# Substitutions in a helical minibinder against Winogradskyella dihydroorotase

This site on dihydroorotase from Winogradskyella posed a problem of mixed chemistry. A largely hydrophobic helix led into a loop and strands where acidic, basic and nonpolar side chains lay close together, so a binder had to cover greasy surface without stranding polar groups away from water.

The target sequence, which may be one domain of the protein: MKKIIFTLLCFGFILTASANNDPKIGDLLTVKTPTAQGFNHVDFPKANILIKRGVVTNYKSVNNETVIIDKVETEANGSTTVILKKQDGSKFFGFLNNVKADYTKAIGAGELVAIK

The starting 75-residue minibinder: SNSMEKFLLKILLKITKIIKKILRKQLKAKIKRAKEAGRKGGISKKNVKDQIKLNRKKYKAIINMVKANEAFLLL

All structures and binding effects described here were computed, and none was measured. Each variant was compared with the template, meaning the best design up to that point. The first template was the starting design, which could not be placed reliably on the target. Target residues are labelled as such, and all others are the binder's.

## F72W

After F72W, predicted affinity was about level with the template's. Position 72 lay near the end of the second helix, but neither design had a reliable pose in which to compare the two aromatic rings. Phe72 stayed.

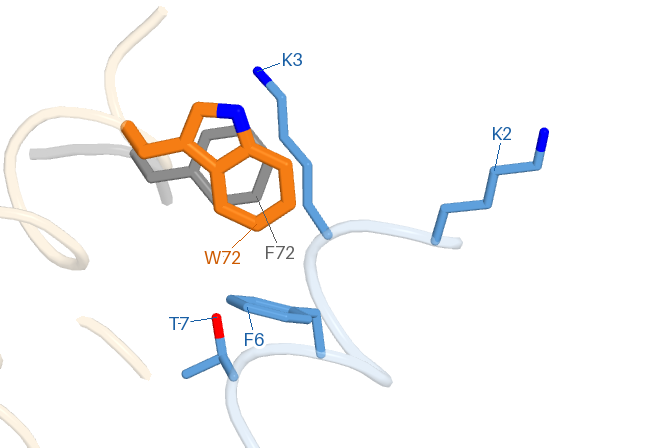
F72W beside target Lys2, Lys3, Phe6 and Thr7, with the old side chain in gray, the new one in orange and target residues in blue. Only one of the repeated predictions is pictured each time, with dashes for its possible hydrogen bonds; the description keeps to bonds found in a majority of the models.

## F72D

With F72D present, the modelled hold on the target loosened. No dependable contacts were available, although the contrast with tryptophan suggested that this position preferred a large nonpolar side chain to a small acid. The template was unchanged.

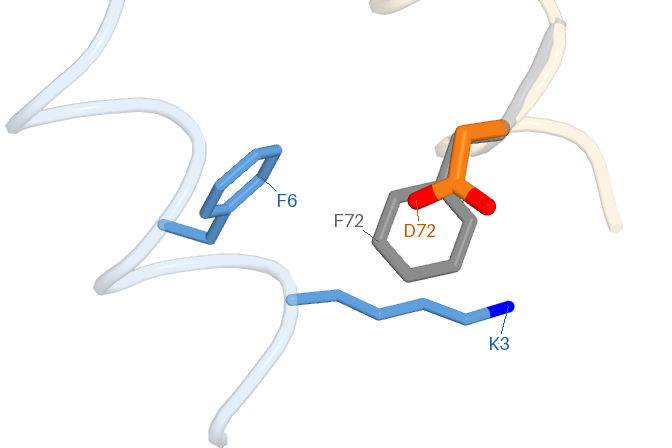
F72D beside target Lys3 and Phe6.

## L12R

The predicted effect of L12R was unfavorable. It put a charge in place of a hydrophobic side chain on the first helix, but with neither design clearly positioned, contacts could not explain the loss. Leu12 was retained.

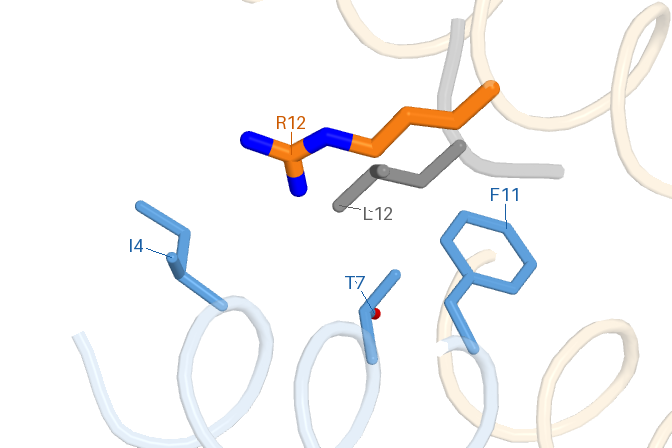
L12R with target Ile4, Thr7 and Phe11.

## G41Y

G41Y was predicted to improve binding greatly. The binder now had a defined pose, in which Tyr41, at the end of the first helix, rested against target Gly26, Leu28 and Ile68 and made a backbone hydrogen bond to target Lys85. The ring plausibly anchored the binder by covering a nonpolar patch on the strands, which glycine had no side chain to reach. This variant became the template.

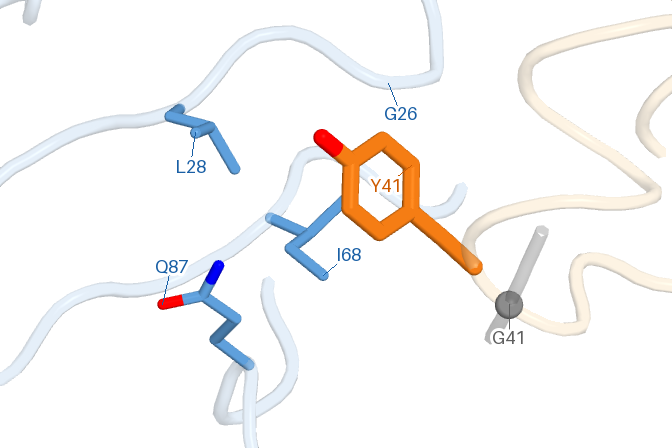
G41Y with target Gly26, Leu28, Ile68 and Gln87.

## Q51G/N69T

Bearing Q51G/N69T, the binder was expected to bind far less strongly. On the second helix, Gln51 had lain against target Lys24 and Ile25 and hydrogen-bonded to the latter's backbone, whereas glycine only grazed that isoleucine. Asn69 had contacted target Thr7 and Cys10, with a hydrogen bond to the former, whereas threonine made only glancing contacts.

Arg33 and Val48 also lost interactions with target Ile25. Shorter side chains seemed to undermine two regions at once, though their shares could not be separated. Neither was kept.

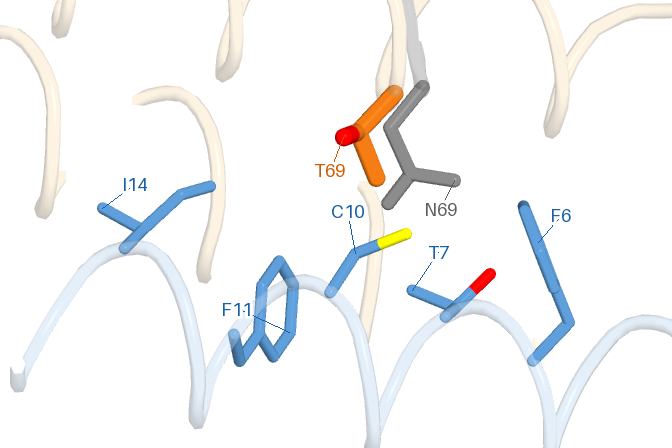
N69T with target Phe6, Thr7, Cys10, Phe11 and Ile14.

## A34M

After A34M, computed affinity fell far below the template's. Ala34, on the first helix, had just brushed target Ile25. Methionine found no stable contact, and neighboring Arg33 lost its packing against target Lys24, its hydrogen bond to the backbone of target Ile25 and its salt bridge with target Asp27. The extra bulk may have pushed the helix off the target's loop. Ala34 stayed.

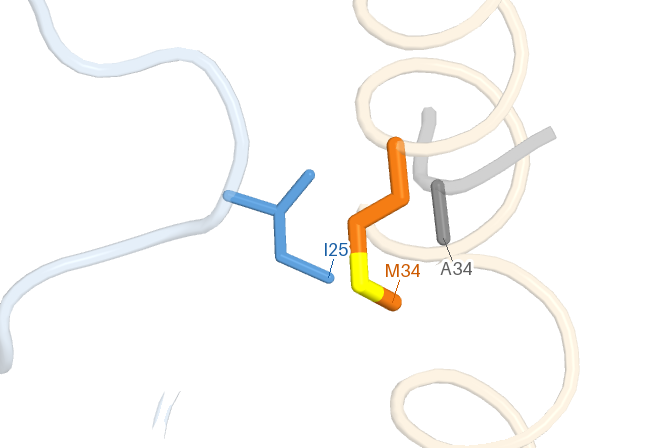
A34M beside target Ile25.

## K46M/L73K

With K46M/L73K in place, the predicted hold loosened sharply, and the binder no longer had a reliable pose. Lys46, early in the second helix, had sat near the like charge of target Lys71, while Leu73 at the far end had leaned on target Thr7. A lysine beside the target's largely nonpolar helix may have outweighed any relief of repulsion at position 46, but neither substitution was tried alone. Both were dropped.

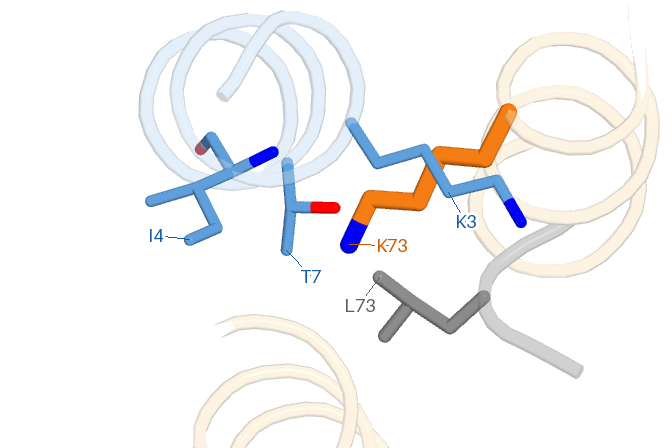
L73K with target Lys3, Ile4 and Thr7, the variant superimposed on the earlier design's pose.

## L12I/V66F

The computed effect of L12I/V66F was unfavorable. Leu12 had spanned target Ile4, Thr7 and Phe11, but isoleucine reached only the first. On the second helix, Phe66 kept valine's contact with target Ile14 and added target Phe11 and Leu15.

Meanwhile, Ile15 and Thr16 came away from target Phe11, and Arg33 lost its hydrogen bond to the target's loop. The new ring may have displaced existing packing, or isoleucine's branching may have fitted poorly. The template stood.

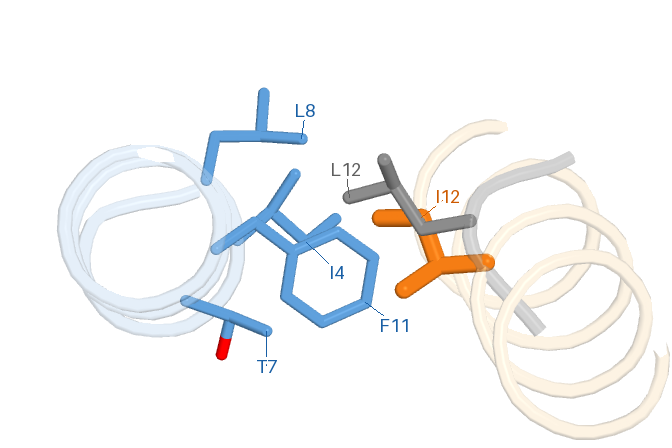
L12I with target Ile4, Thr7, Leu8 and Phe11.

## L9Q/I15V

L9Q/I15V made little predicted difference to binding. On the first helix, Gln9 gave up leucine's contact with target Ile4, but Glu5 came to rest against that residue, perhaps compensating. Val15 still reached target Phe11, as isoleucine had. The pair was not carried forward.

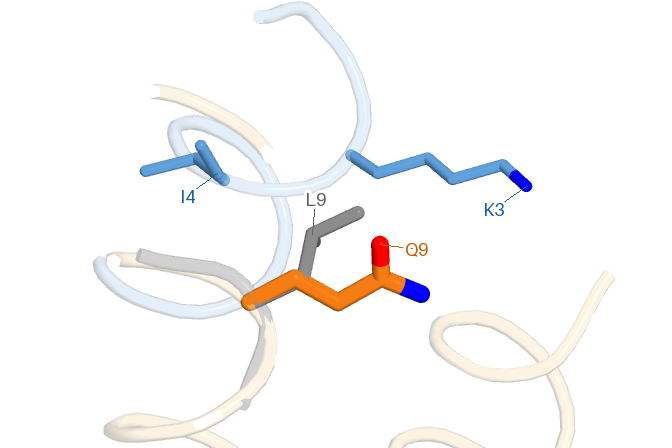
L9Q beside target Lys3 and Ile4.

## K58D/V66H

Bearing K58D/V66H, the binder was predicted to bind less strongly. Reversing the charge at position 58, midway along the second helix, turned a salt bridge with target Asp22 into a close approach of two acids. His66 added target Phe11 to valine's contact with target Ile14, bringing a polar ring onto greasy surface.

Packing shifted elsewhere, and Asn69 lost its hydrogen bond to target Thr7. Repulsion was a likely cost, although histidine could have contributed. Neither was kept.

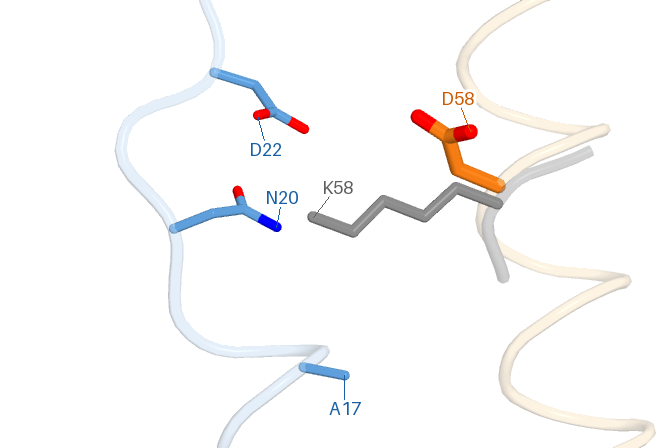
K58D with target Ala17, Asn20 and Asp22.

## Q51D/F72I

After Q51D/F72I, the binder showed a loss in modelled affinity. Asp51 still touched target Ile25 but lacked glutamine's hydrogen bond to its backbone and the contact with target Lys24. Phe72 had covered target Lys3 and Phe6, whereas isoleucine scarcely reached the lysine. Either loss of reach could have accounted for the result, and the template was unchanged.

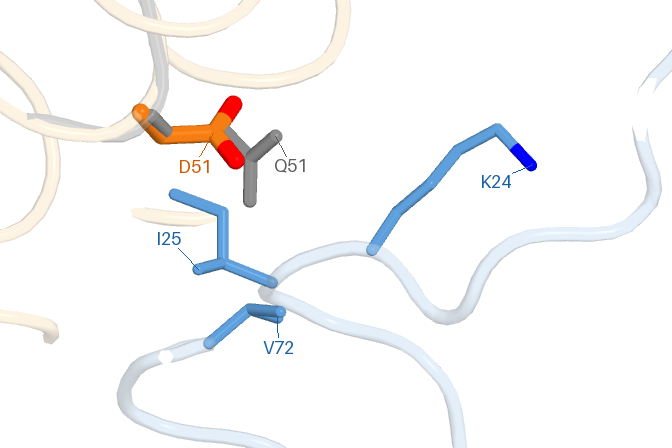
Q51D with target Lys24, Ile25 and Val72.

## N47T

With N47T present, the predicted hold became far weaker. Asn47, early in the second helix, had hydrogen-bonded to both the backbone and side chain of target Asp70 while lying against target Lys71. With threonine, no reliable pose remained. Its short, branched side chain presumably could not reproduce the amide's bonding geometry. Asn47 stayed.

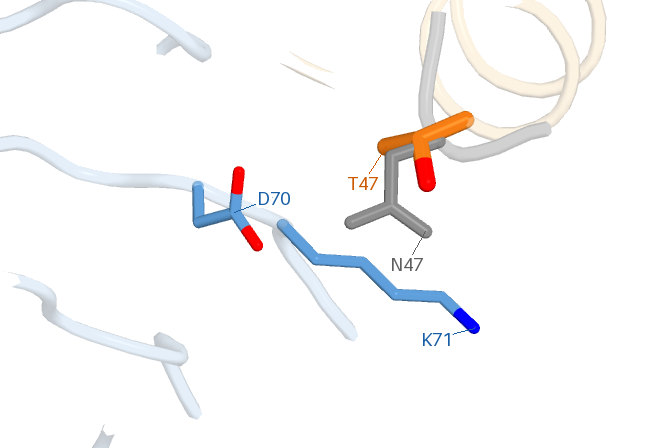
N47T beside target Asp70 and Lys71.

## N69L

The predicted effect of N69L was roughly neutral. Leucine lost asparagine's hydrogen bond to target Thr7, kept the packing against target Thr7 and Cys10, and added target Phe6 and Phe11. Wider nonpolar contact apparently offset the missing bond. The template kept Asn69.

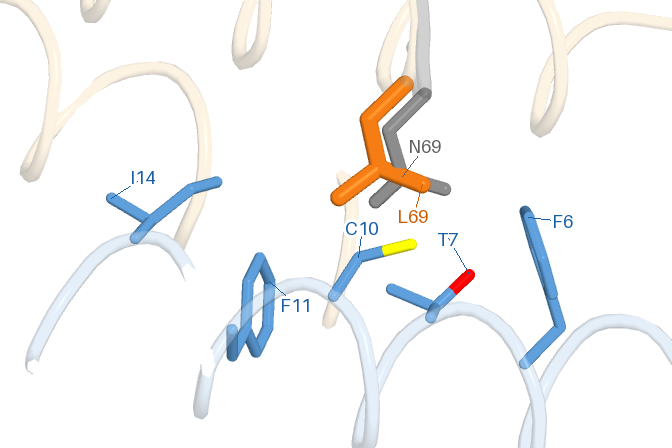
N69L with target Phe6, Thr7, Cys10, Phe11 and Ile14.

## R33E/I62L

R33E/I62L was expected to improve binding. Arg33 had bonded to target Asp27 and the backbone of target Ile25, but had also pressed a positive charge against target Lys24. Glutamate gave up those bonds and formed a salt bridge with the lysine. On the second helix, Leu62 exchanged isoleucine's contact with target Ala17 for target Ile14 and Ser18.

In addition, Ala37 met target Ile25, Met65 met target Ile14, and Lys58 hydrogen-bonded to the backbone of target Ala17. Charge matching and closer seating may both have helped. The pair entered the template together.

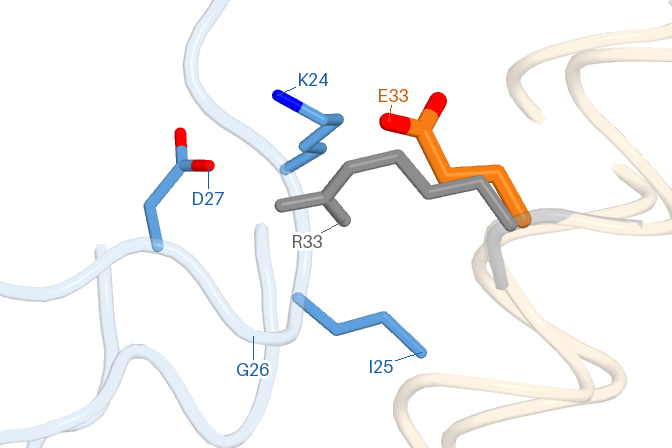
R33E with target Lys24, Ile25, Gly26 and Asp27.

## L9S/T16A

Bearing L9S/T16A, the binder was predicted to bind more strongly. The direct contacts did little to explain this: position 9 skimmed target Lys3 and Ile4 before and after, and position 16 stayed against target Phe11.

Elsewhere, Glu5, Leu8 and Leu12 gained contacts with target Ile4, Met1 and Leu8, respectively, while Asn69 and Leu75 lost hydrogen bonds to target Thr7 and Lys3. Smaller side chains may have let the first helix settle closer. Both substitutions were carried forward.

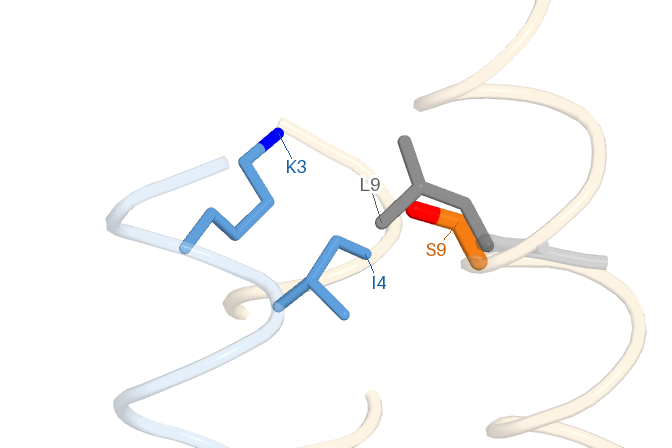
L9S beside target Lys3 and Ile4.

## A34Y

After A34Y, predicted affinity dropped below the template's. Tyrosine lay against target Lys24 and Ile25, where alanine had made little contact, but Ala37 parted from target Ile25 and Leu54 from target Val72. As with methionine, bulk here seemed to disturb the surrounding fit. Alanine was retained.

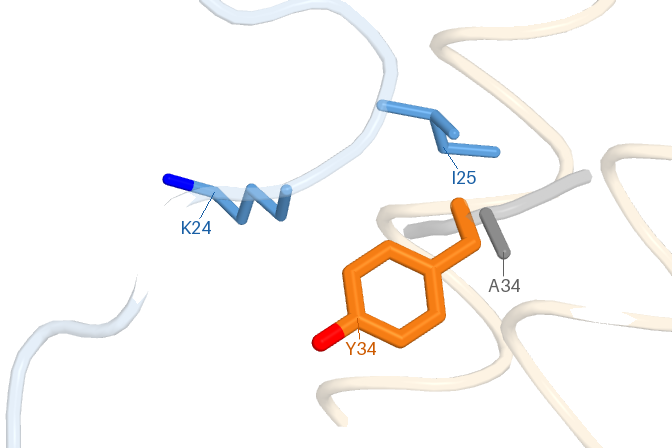
A34Y beside target Lys24 and Ile25.

## I43E

With I43E in place, the modelled hold loosened greatly. Ile43, in the loop between the helices, had contacted target Ile25 and Asp70, and glutamate kept only the former. Tyr41 shifted from target Leu28 toward target Ile25, and both Tyr41 and Gly42 lost backbone hydrogen bonds to target Lys85. An acid near target Asp70 plausibly drove the turn out of position. Ile43 stayed.

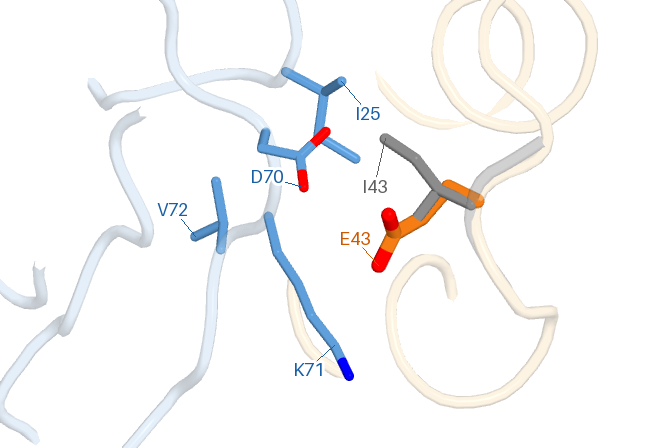
I43E with target Ile25, Asp70, Lys71 and Val72, the old binder superimposed on the new pose.

## L62F

The computed effect of L62F was about neutral. Phenylalanine kept leucine's contacts with target Ile14 and Ser18 and added target Ala17. Tyr59 gained a hydrogen bond to the backbone of target Ser18 as Lys58 lost its bond to target Ala17, which looked like an even trade. Leu62 remained.

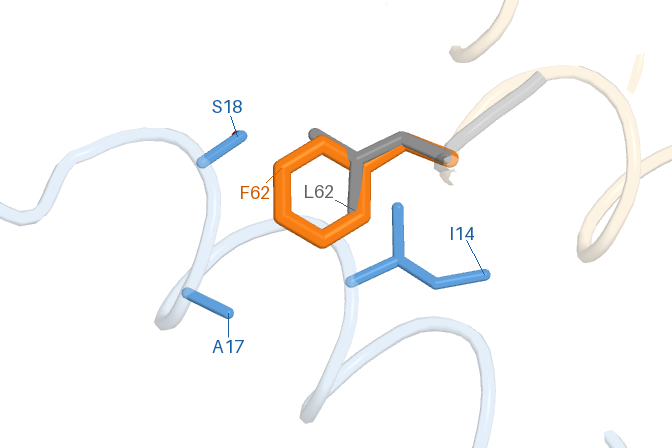
L62F with target Ile14, Ala17 and Ser18.

## A34I/L75F

A34I/L75F was predicted to impair binding severely. Ile34 lost alanine's light touch on target Ile25, while the terminal residue only grazed target Lys3 in either form. Phe72 gained a backbone hydrogen bond to that lysine, but Glu33 left target Lys24, Asp50 lost its salt bridge with target Lys71, and Gln51 lost its hydrogen bond to target Ile25. The earlier results at position 34 made isoleucine the likelier cause, without excluding Phe75. Neither was kept.

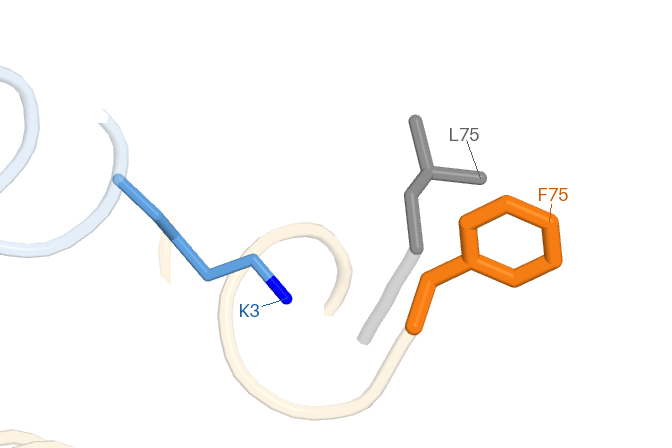
L75F beside target Lys3.

## G41Y/R33E/I62L/L9S/T16A and what the predictions favored

The best design carried G41Y/R33E/I62L/L9S/T16A and was predicted to bind far better than the start, with a confidently modelled interface.

Its sequence: SNSMEKFLSKILLKIAKIIKKILRKQLKAKIKEAKEAGRKYGISKKNVKDQIKLNRKKYKALINMVKANEAFLLL

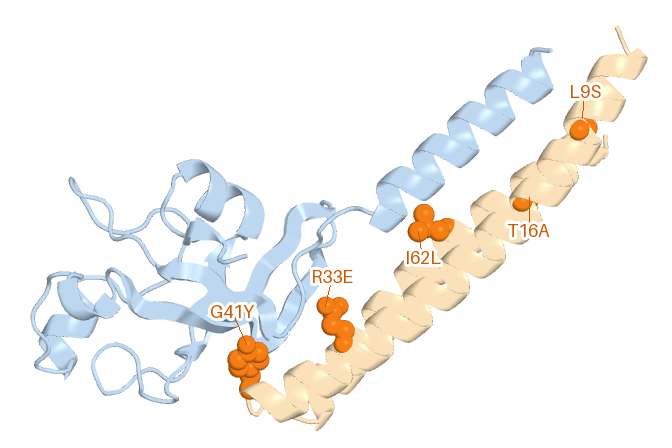
The whole final complex, with the target in pale blue, the binder in pale orange and side chains that differ from the start as orange spheres.

At the target's loop and strands, the predictions favored tyrosine at 41 over target Gly26, Leu28 and Ile68, and a nonpolar side chain at 43. They also favored amides at 47 and 51, bonding to target Asp70 and the backbone of target Ile25. An acid at 33 near target Lys24 and a base at 58 near target Asp22 suited the local charges, although positions 33, 51 and 58 were changed only in paired substitutions.

Along the target's helix, the preferred surface was mostly hydrophobic. Leu12, Ile15, Ala16 and Ile19 gathered around target Phe11, while Leu62, Met65 and Val66 covered target Ile14, and Phe72 and Leu73 met the start of that helix. Small residues at 9 and 16 were favored together, and leucine at 69 and phenylalanine at 62 were tolerated.

The predictions argued against enlarging Ala34, placing an acid at 43 or 72, putting arginine at 12, or removing the amides at 47 and 51. Larger side chains that gained contacts while their neighbors lost packing, as at 34 and possibly 66, were also best avoided.